# Reshaping a minibinder against a YCII-related protein

The surface this binder covers, on a YCII-related domain-containing protein from Sphingomonadales, combines a helical stretch with neighbouring strands and a loop. Hydrophobic side chains lie there among several arginines.

Target sequence: MKKLFLAGLLCCSLEYLPASAQNTPPKQTAPSTPSAPVALRHLVVLNKQGPNFALASKHRTEMLAHRQIYLDLTKSGEIIASGLLGSSPRVGFVLFRTDVDEQAIRSRLNDDFAIRNGILELEFLYWDIQMGAVGRPDTDTQ

Starting binder, 67 residues: PSYLRRLSDPELYDELERLVDEGDSALLLDYFFYYFADDIEAADMDDDEREEVGKIFDYYFEKAANR

The binder's second helix lies across target F53, M63, L64 and L84, while its third meets target Q49 and F53 through S57. Binder D24 and D39 form salt bridges with target R90 and R67, respectively.

All structures and effects here come from computation, and none from experiment. Each candidate carries substitutions in the binder and is compared with the reference, the best design up to that point.

## 1. R5N, F33E and A65F

Binder F33 packs against target M63, L64 and R67, A65 rests on target A54, and R5 has no lasting contact. What these substitutions do, basically, is reduce predicted binding sharply.

No reliable bound arrangement emerges. A carboxylate in a largely hydrophobic patch is a plausible cause, as is the bulk added at 65, but the effects cannot be separated.

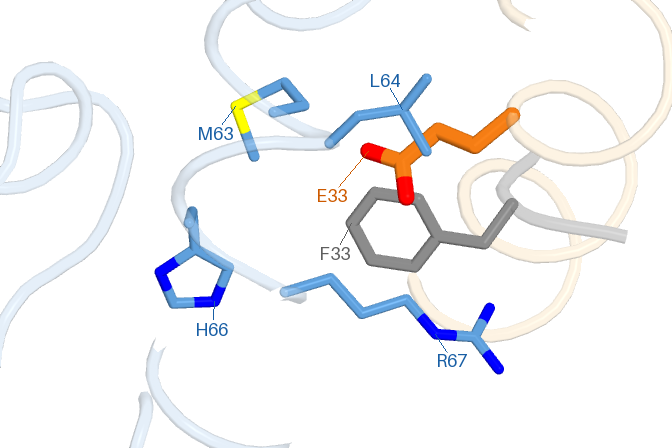
F33E beside target M63, L64, H66 and R67, with the old side chain gray, the new one orange and target residues blue. Only one of the repeated predictions is pictured each time, with dashes for its possible hydrogen bonds; a bond that most other predictions lack is treated as absent in the text.

## 2. R5N, D24R and F61H

Binder D24 pairs with target R90, F61 lies across target F53, A54, A56 and S57, and R5 is away from the interface. The variant's predicted affinity for the target decreases greatly.

Its placement is uncertain. D24R would turn attraction to R90 into repulsion, and F61H makes a broad contact more polar, so either could be responsible.

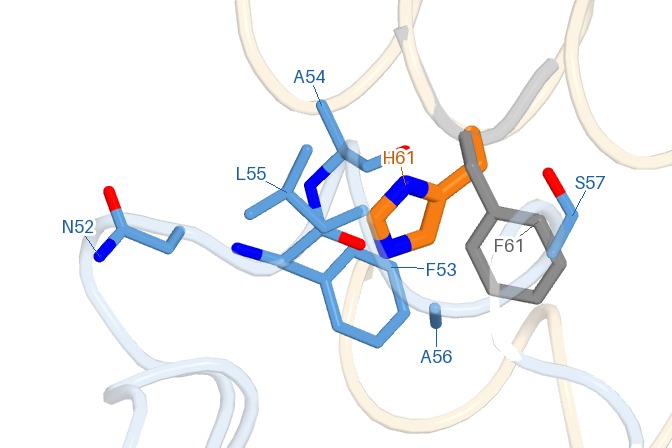
F61H, overlaid on the reference pose, near target F53, A54, A56 and S57.

## 3. A26V and D30L

Binder A26 sits against target V91, and D30 grazes target L84. The substitutions greatly reduce predicted affinity.

The model cannot place this binder with confidence. Both changes add hydrophobic bulk near the target's strands, where room may be limited, and valine is also a poorer helix former than alanine.

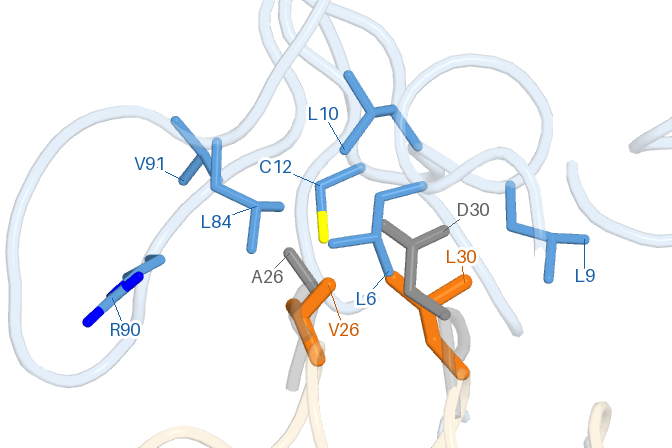
A26V and D30L near target L84, R90 and V91.

## 4. A26Y and A64N

Binder A26 touches target V91, while A64 packs against target F53 and makes a backbone hydrogen bond with target Q49. What the pair does, basically, is weaken modelled binding severely.

Y26 reaches target N47, L84, V91 and G92, but binder L27 loses L84, and N64 only skims Q49 and F53. The contacts gained, including a hydrogen bond from binder D24 to the target R90 backbone, apparently do not repay those losses.

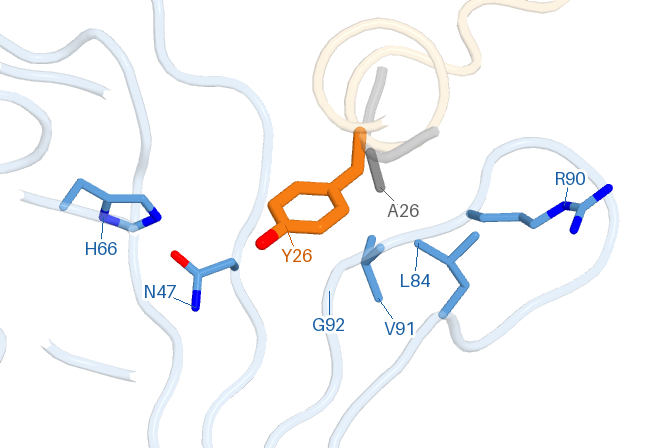
A26Y among target N47, L84, V91 and G92.

## 5. R6Y, F32Y and A42L

Binder F32 lies against target S57 and R60, while R6 and A42 make no steady contact. The variant's computed affinity decreases.

The binder shifts, and Y32 hydrogen-bonds to the S57 backbone but no longer packs against R60. The new bond may not cover the cost of burying a hydroxyl, though the other substitutions could contribute.

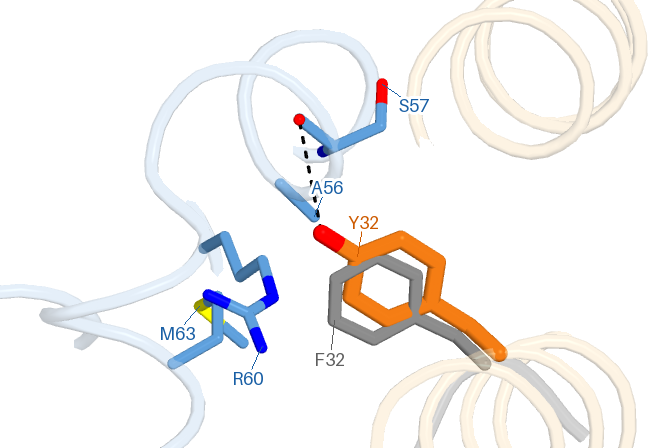
F32Y with target A56, S57, R60 and M63.

## 6. S25I and G54D

Binder S25 hydrogen-bonds to target Q49 and packs against it and target F53. Binder G54 just brushes target R60. These substitutions reduce predicted affinity.

In a shifted pose, I25 keeps the packing but loses the hydrogen bond, and D54 forms no salt bridge with R60. The missing hydroxyl is a likely cost, despite new packing of binder L29 on target F53 and binder A37 on target L64.

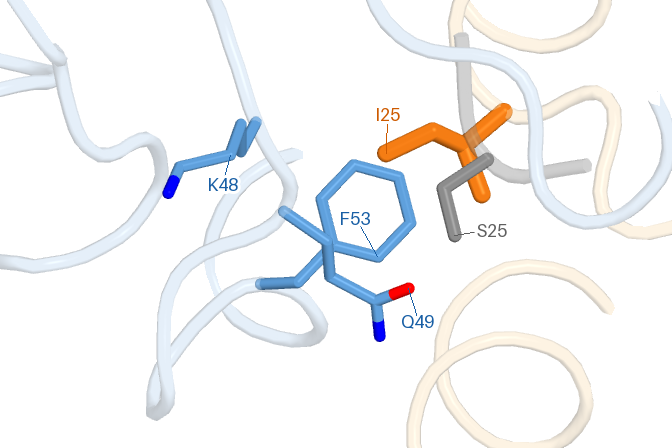
S25I next to target K48, Q49 and F53.

## 7. P1M, F36I and I40T

Binder F36 leans on target R60, I40 grazes target R67, and P1 has no steady contact. What this set does, basically, is boost predicted binding, and it becomes the reference.

The binder repositions, with I36 touching both R60 and target L64, and binder D38 forming a salt bridge with R67. M1 and T40 make no lasting contact. A compact aliphatic side chain may suit this spot better than a ring, though F36I is not tested alone.

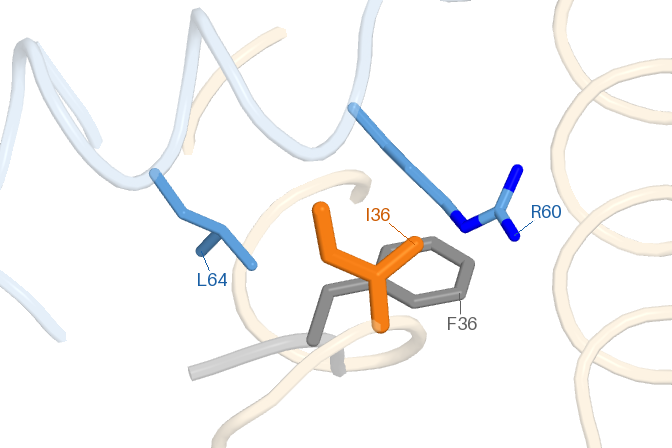
F36I beside target R60 and L64.

## 8. A37V

Binder A37, in the loop after the second helix, now packs against target L64. The A37V variant's modelled affinity decreases.

Valine touches the same residue, so the contacts do not explain the drop. Its branching may fit the local backbone less well.

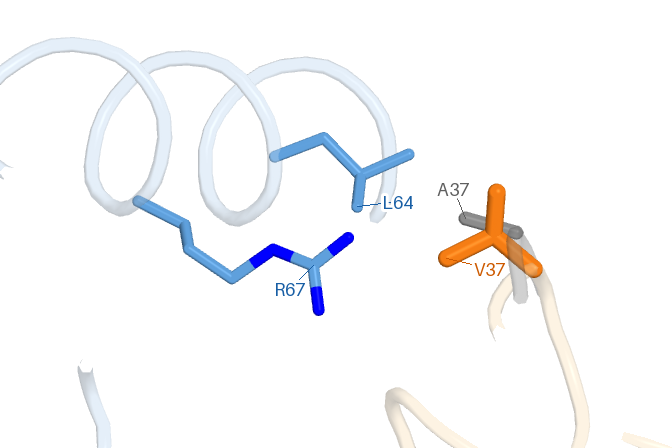
A37V near target L64 and R67.

## 9. L29F

Binder L29 nestles against target M63 and L120. The L29F substitution greatly reduces predicted affinity.

The ring keeps both partners and adds target A56, but the salt bridge from binder D38 to target R67 disappears. This hydrophobic site seems sized for leucine, with a rigid ring disturbing the fit farther along.

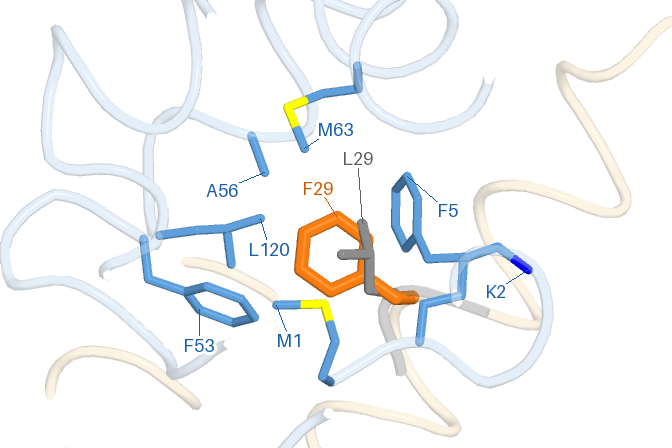
L29F among target F53, A56, M63 and L120.

## 10. L28M and A65L

Binder L28 lightly touches target F53, and A65 rests against target F53 and A54. What the substitutions do, basically, is cut computed binding sharply.

The pose moves, M28 has no steady partner and L65 keeps only A54. Binder A64 loses its hydrogen bond to target Q49, and binder F32 leaves target R60. Extra bulk at 65 may displace the third helix, although L28M could matter as much.

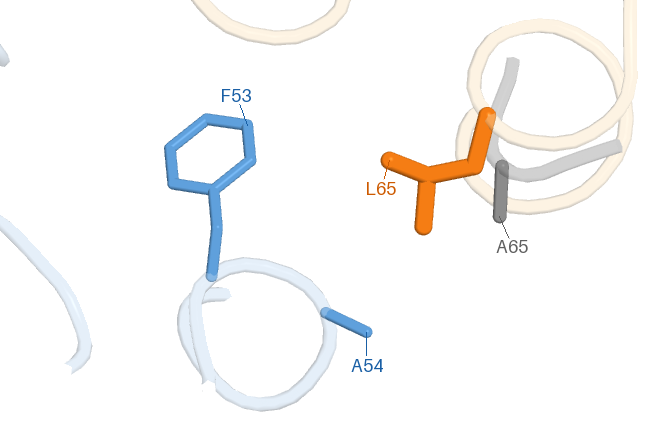
A65L with target F53 and A54, the old binder overlaid on the new pose.

## 11. D30Q and F57G

Binder D30 grazes target L84, and binder F57 grazes target S57. The variant's predicted affinity falls steeply.

Q30 meets target L6 and L10 as the binder moves. Binder F32 loses target S57 and R60, and binder F33 loses target L64. Glycine in place of a large residue could destabilize the third helix, but D30Q may share the blame.

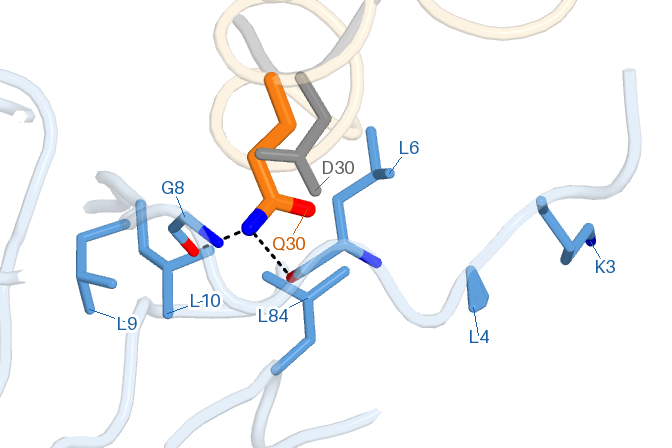
D30Q near target L6, L10 and L84.

## 12. L28A, D30E and R67Y

Binder L28 and D30 skim target F53 and L84, respectively, and the binder's terminal R67 has no steady partner. The substitutions strongly reduce modelled affinity.

No dependable complex is predicted. Such light original contacts hardly explain this, though shortening L28 might remove support within the binder.

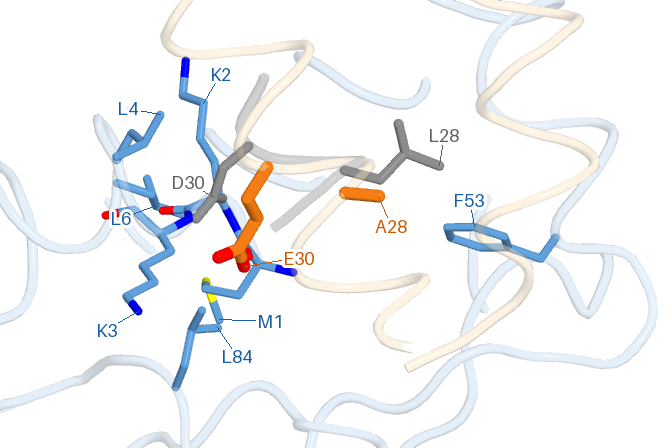
D30E and L28A, overlaid on the reference pose, near target F53 and L84.

## 13. L28D

Binder L28, at the edge of target F53, is now changed alone. What L28D does, basically, is reduce predicted binding drastically.

The model finds no convincing placement. Aspartate puts a charge into a hydrophobic run and favors helices less, suggesting that leucine helps hold the binding surface in shape.

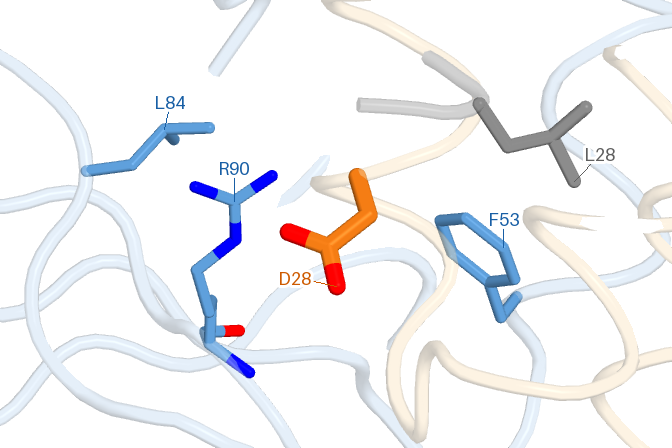
L28D, overlaid on the reference pose, with target F53, L84 and R90.

## 14. D30T, Y31F and F33A

Binder D30 and Y31 brush target L84 and L4, respectively, while F33 covers target M63, L64 and R67. The variant's computed affinity decreases greatly.

The bound geometry is unresolved. Alanine probably leaves the patch under position 33 unfilled, although every candidate altering D30 has also fared badly.

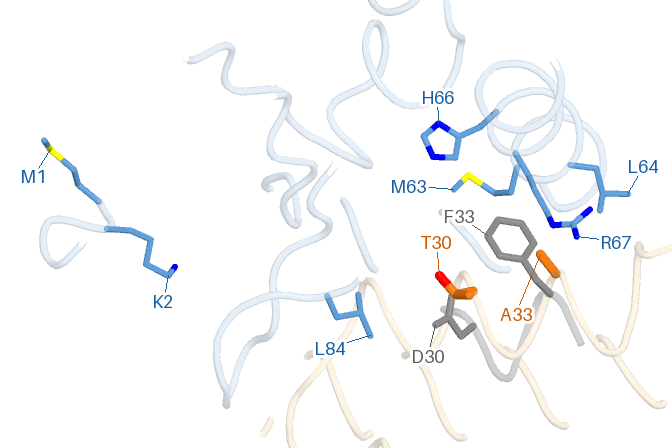
F33A and D30T with target M63, L64, R67 and L84.

## 15. F33L

Binder F33, against target M63, L64 and R67, is the only residue changed. The F33L substitution enhances predicted affinity and is carried into the new reference.

L33 keeps M63 and R67 as the binder resettles. Binder L29 gains target F53, and binder D39 takes over the R67 salt bridge from D38, while binder F32 and R50 leave target R60. Leucine plausibly allows a better fit while retaining hydrophobic bulk that glutamate and alanine lack.

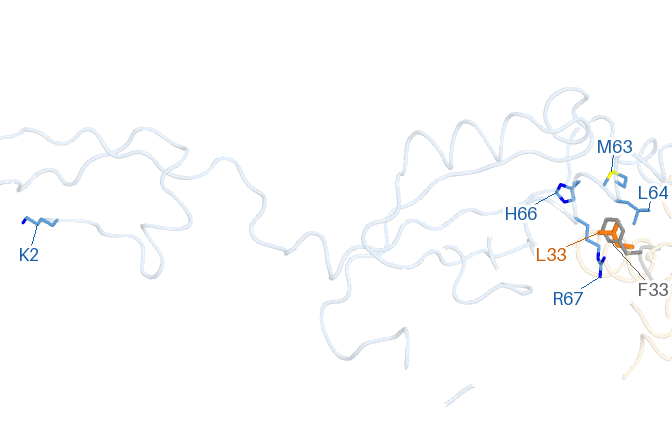
F33L beside target M63, L64, H66 and R67.

## 16. L28F

Binder L28 still makes only glancing contact with target F53. What L28F does, basically, is lower expected binding sharply.

F28 finds no steady partner and the pose changes. Binder L33 loses target R67, and binder D58 loses its hydrogen bond to target S57 and salt bridge with target K58. Hydrophobicity alone seems insufficient at 28, where leucine's shape may set the packing of the binder's helices.

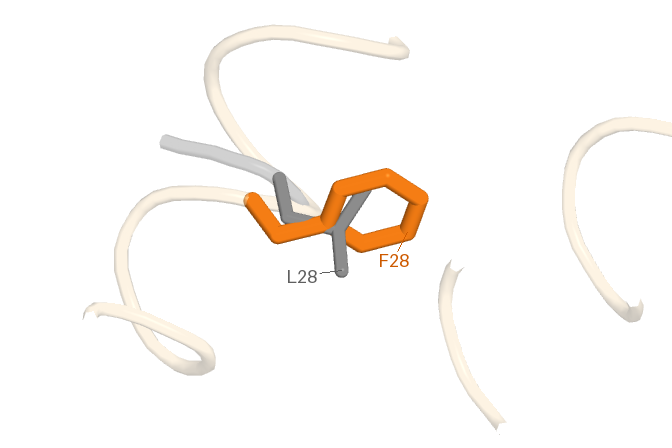
L28F, with the old binder overlaid on the new pose and no target residue close enough to draw.

## 17. D9P and A64Q

Binder D9, at the start of the first helix, has no lasting contact. A64 packs against target F53 and makes a backbone hydrogen bond with target Q49. The variant's predicted affinity increases, making it the reference.

Q64 hydrogen-bonds to Q49 and stays on F53. Binder F32 gains target A56 and M63, while binder F61 loses target A54. Glutamine is longer and more helix-friendly than the asparagine tried earlier, which may help. P9 remains off the interface but could stiffen the helix start, so the credit is unassigned.

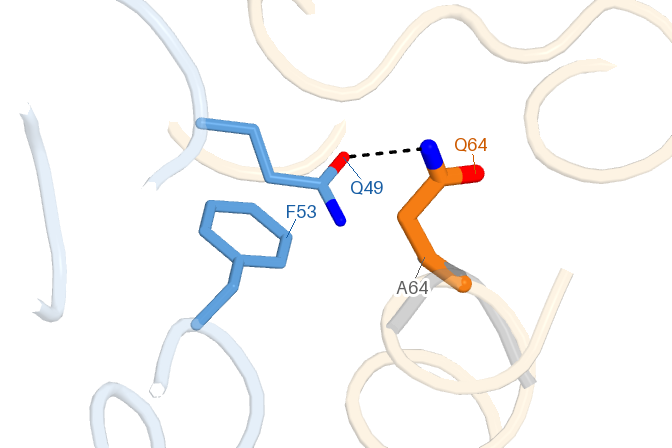
A64Q next to target Q49 and F53.

## 18. E22S

Binder E22 makes a backbone hydrogen bond with target S88. The E22S substitution is roughly neutral with respect to predicted affinity, and the reference is unchanged.

Serine keeps the bond, as expected if it depends little on this side chain.

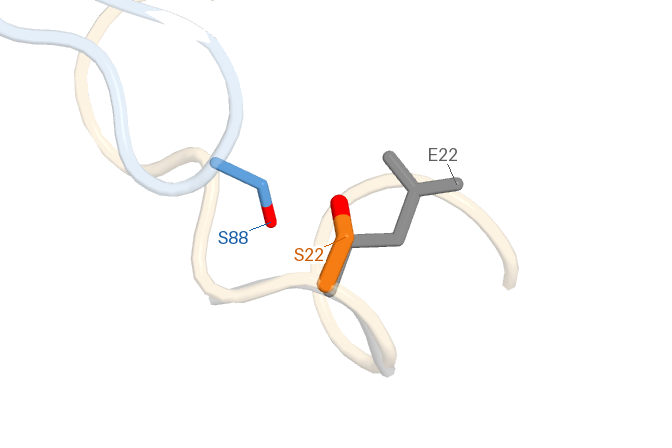
E22S beside target S88.

## The resulting design and what the target wants

Candidate 17 is the best design, combining P1M, D9P, F33L, F36I, I40T and A64Q. Its interface is modelled with confidence, and its predicted binding is far better than that of the start.

Final sequence: MSYLRRLSPPELYDELERLVDEGDSALLLDYFLYYIADDTEAADMDDDEREEVGKIFDYYFEKQANR

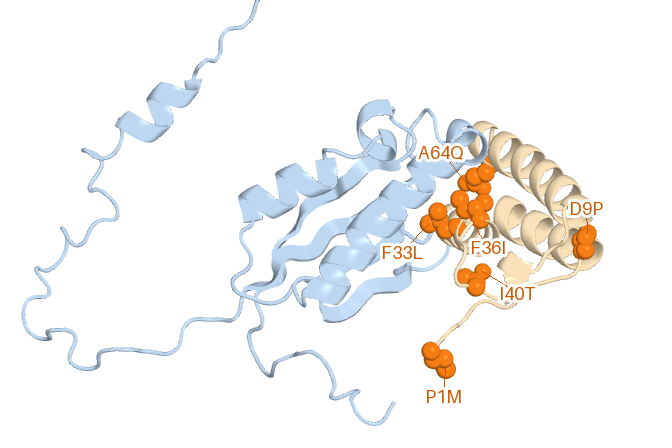
The final complex, with the target pale blue, the binder pale orange and the substituted side chains as orange spheres.

The predictions favor medium-sized aliphatic side chains along the binder's second helix: L29 against target F53, M63 and L120, L33 against target M63 and R67, and I36 against target R60 and L64. Leucine beats phenylalanine in single substitutions at 28, 29 and 33. Phenylalanine stays at binder 32 and 61, over target A56 and S57, and binder L27 covers target L84.

Polar contacts surround this core. The best model pairs binder D24, D39 and D58 with target R90, R67 and K58, respectively, and binder S25 and Q64 hydrogen-bond to target Q49. Binder position 22 tolerates serine.

The predictions argue against valine at binder 37 and against replacing L28, slight as its contact looks. Less directly, since these changes come in combinations, they discourage enlarging binder A26 or A65, replacing D30, reversing the charge at 24, removing the hydroxyl at 25, and putting a charged or tiny residue at 33.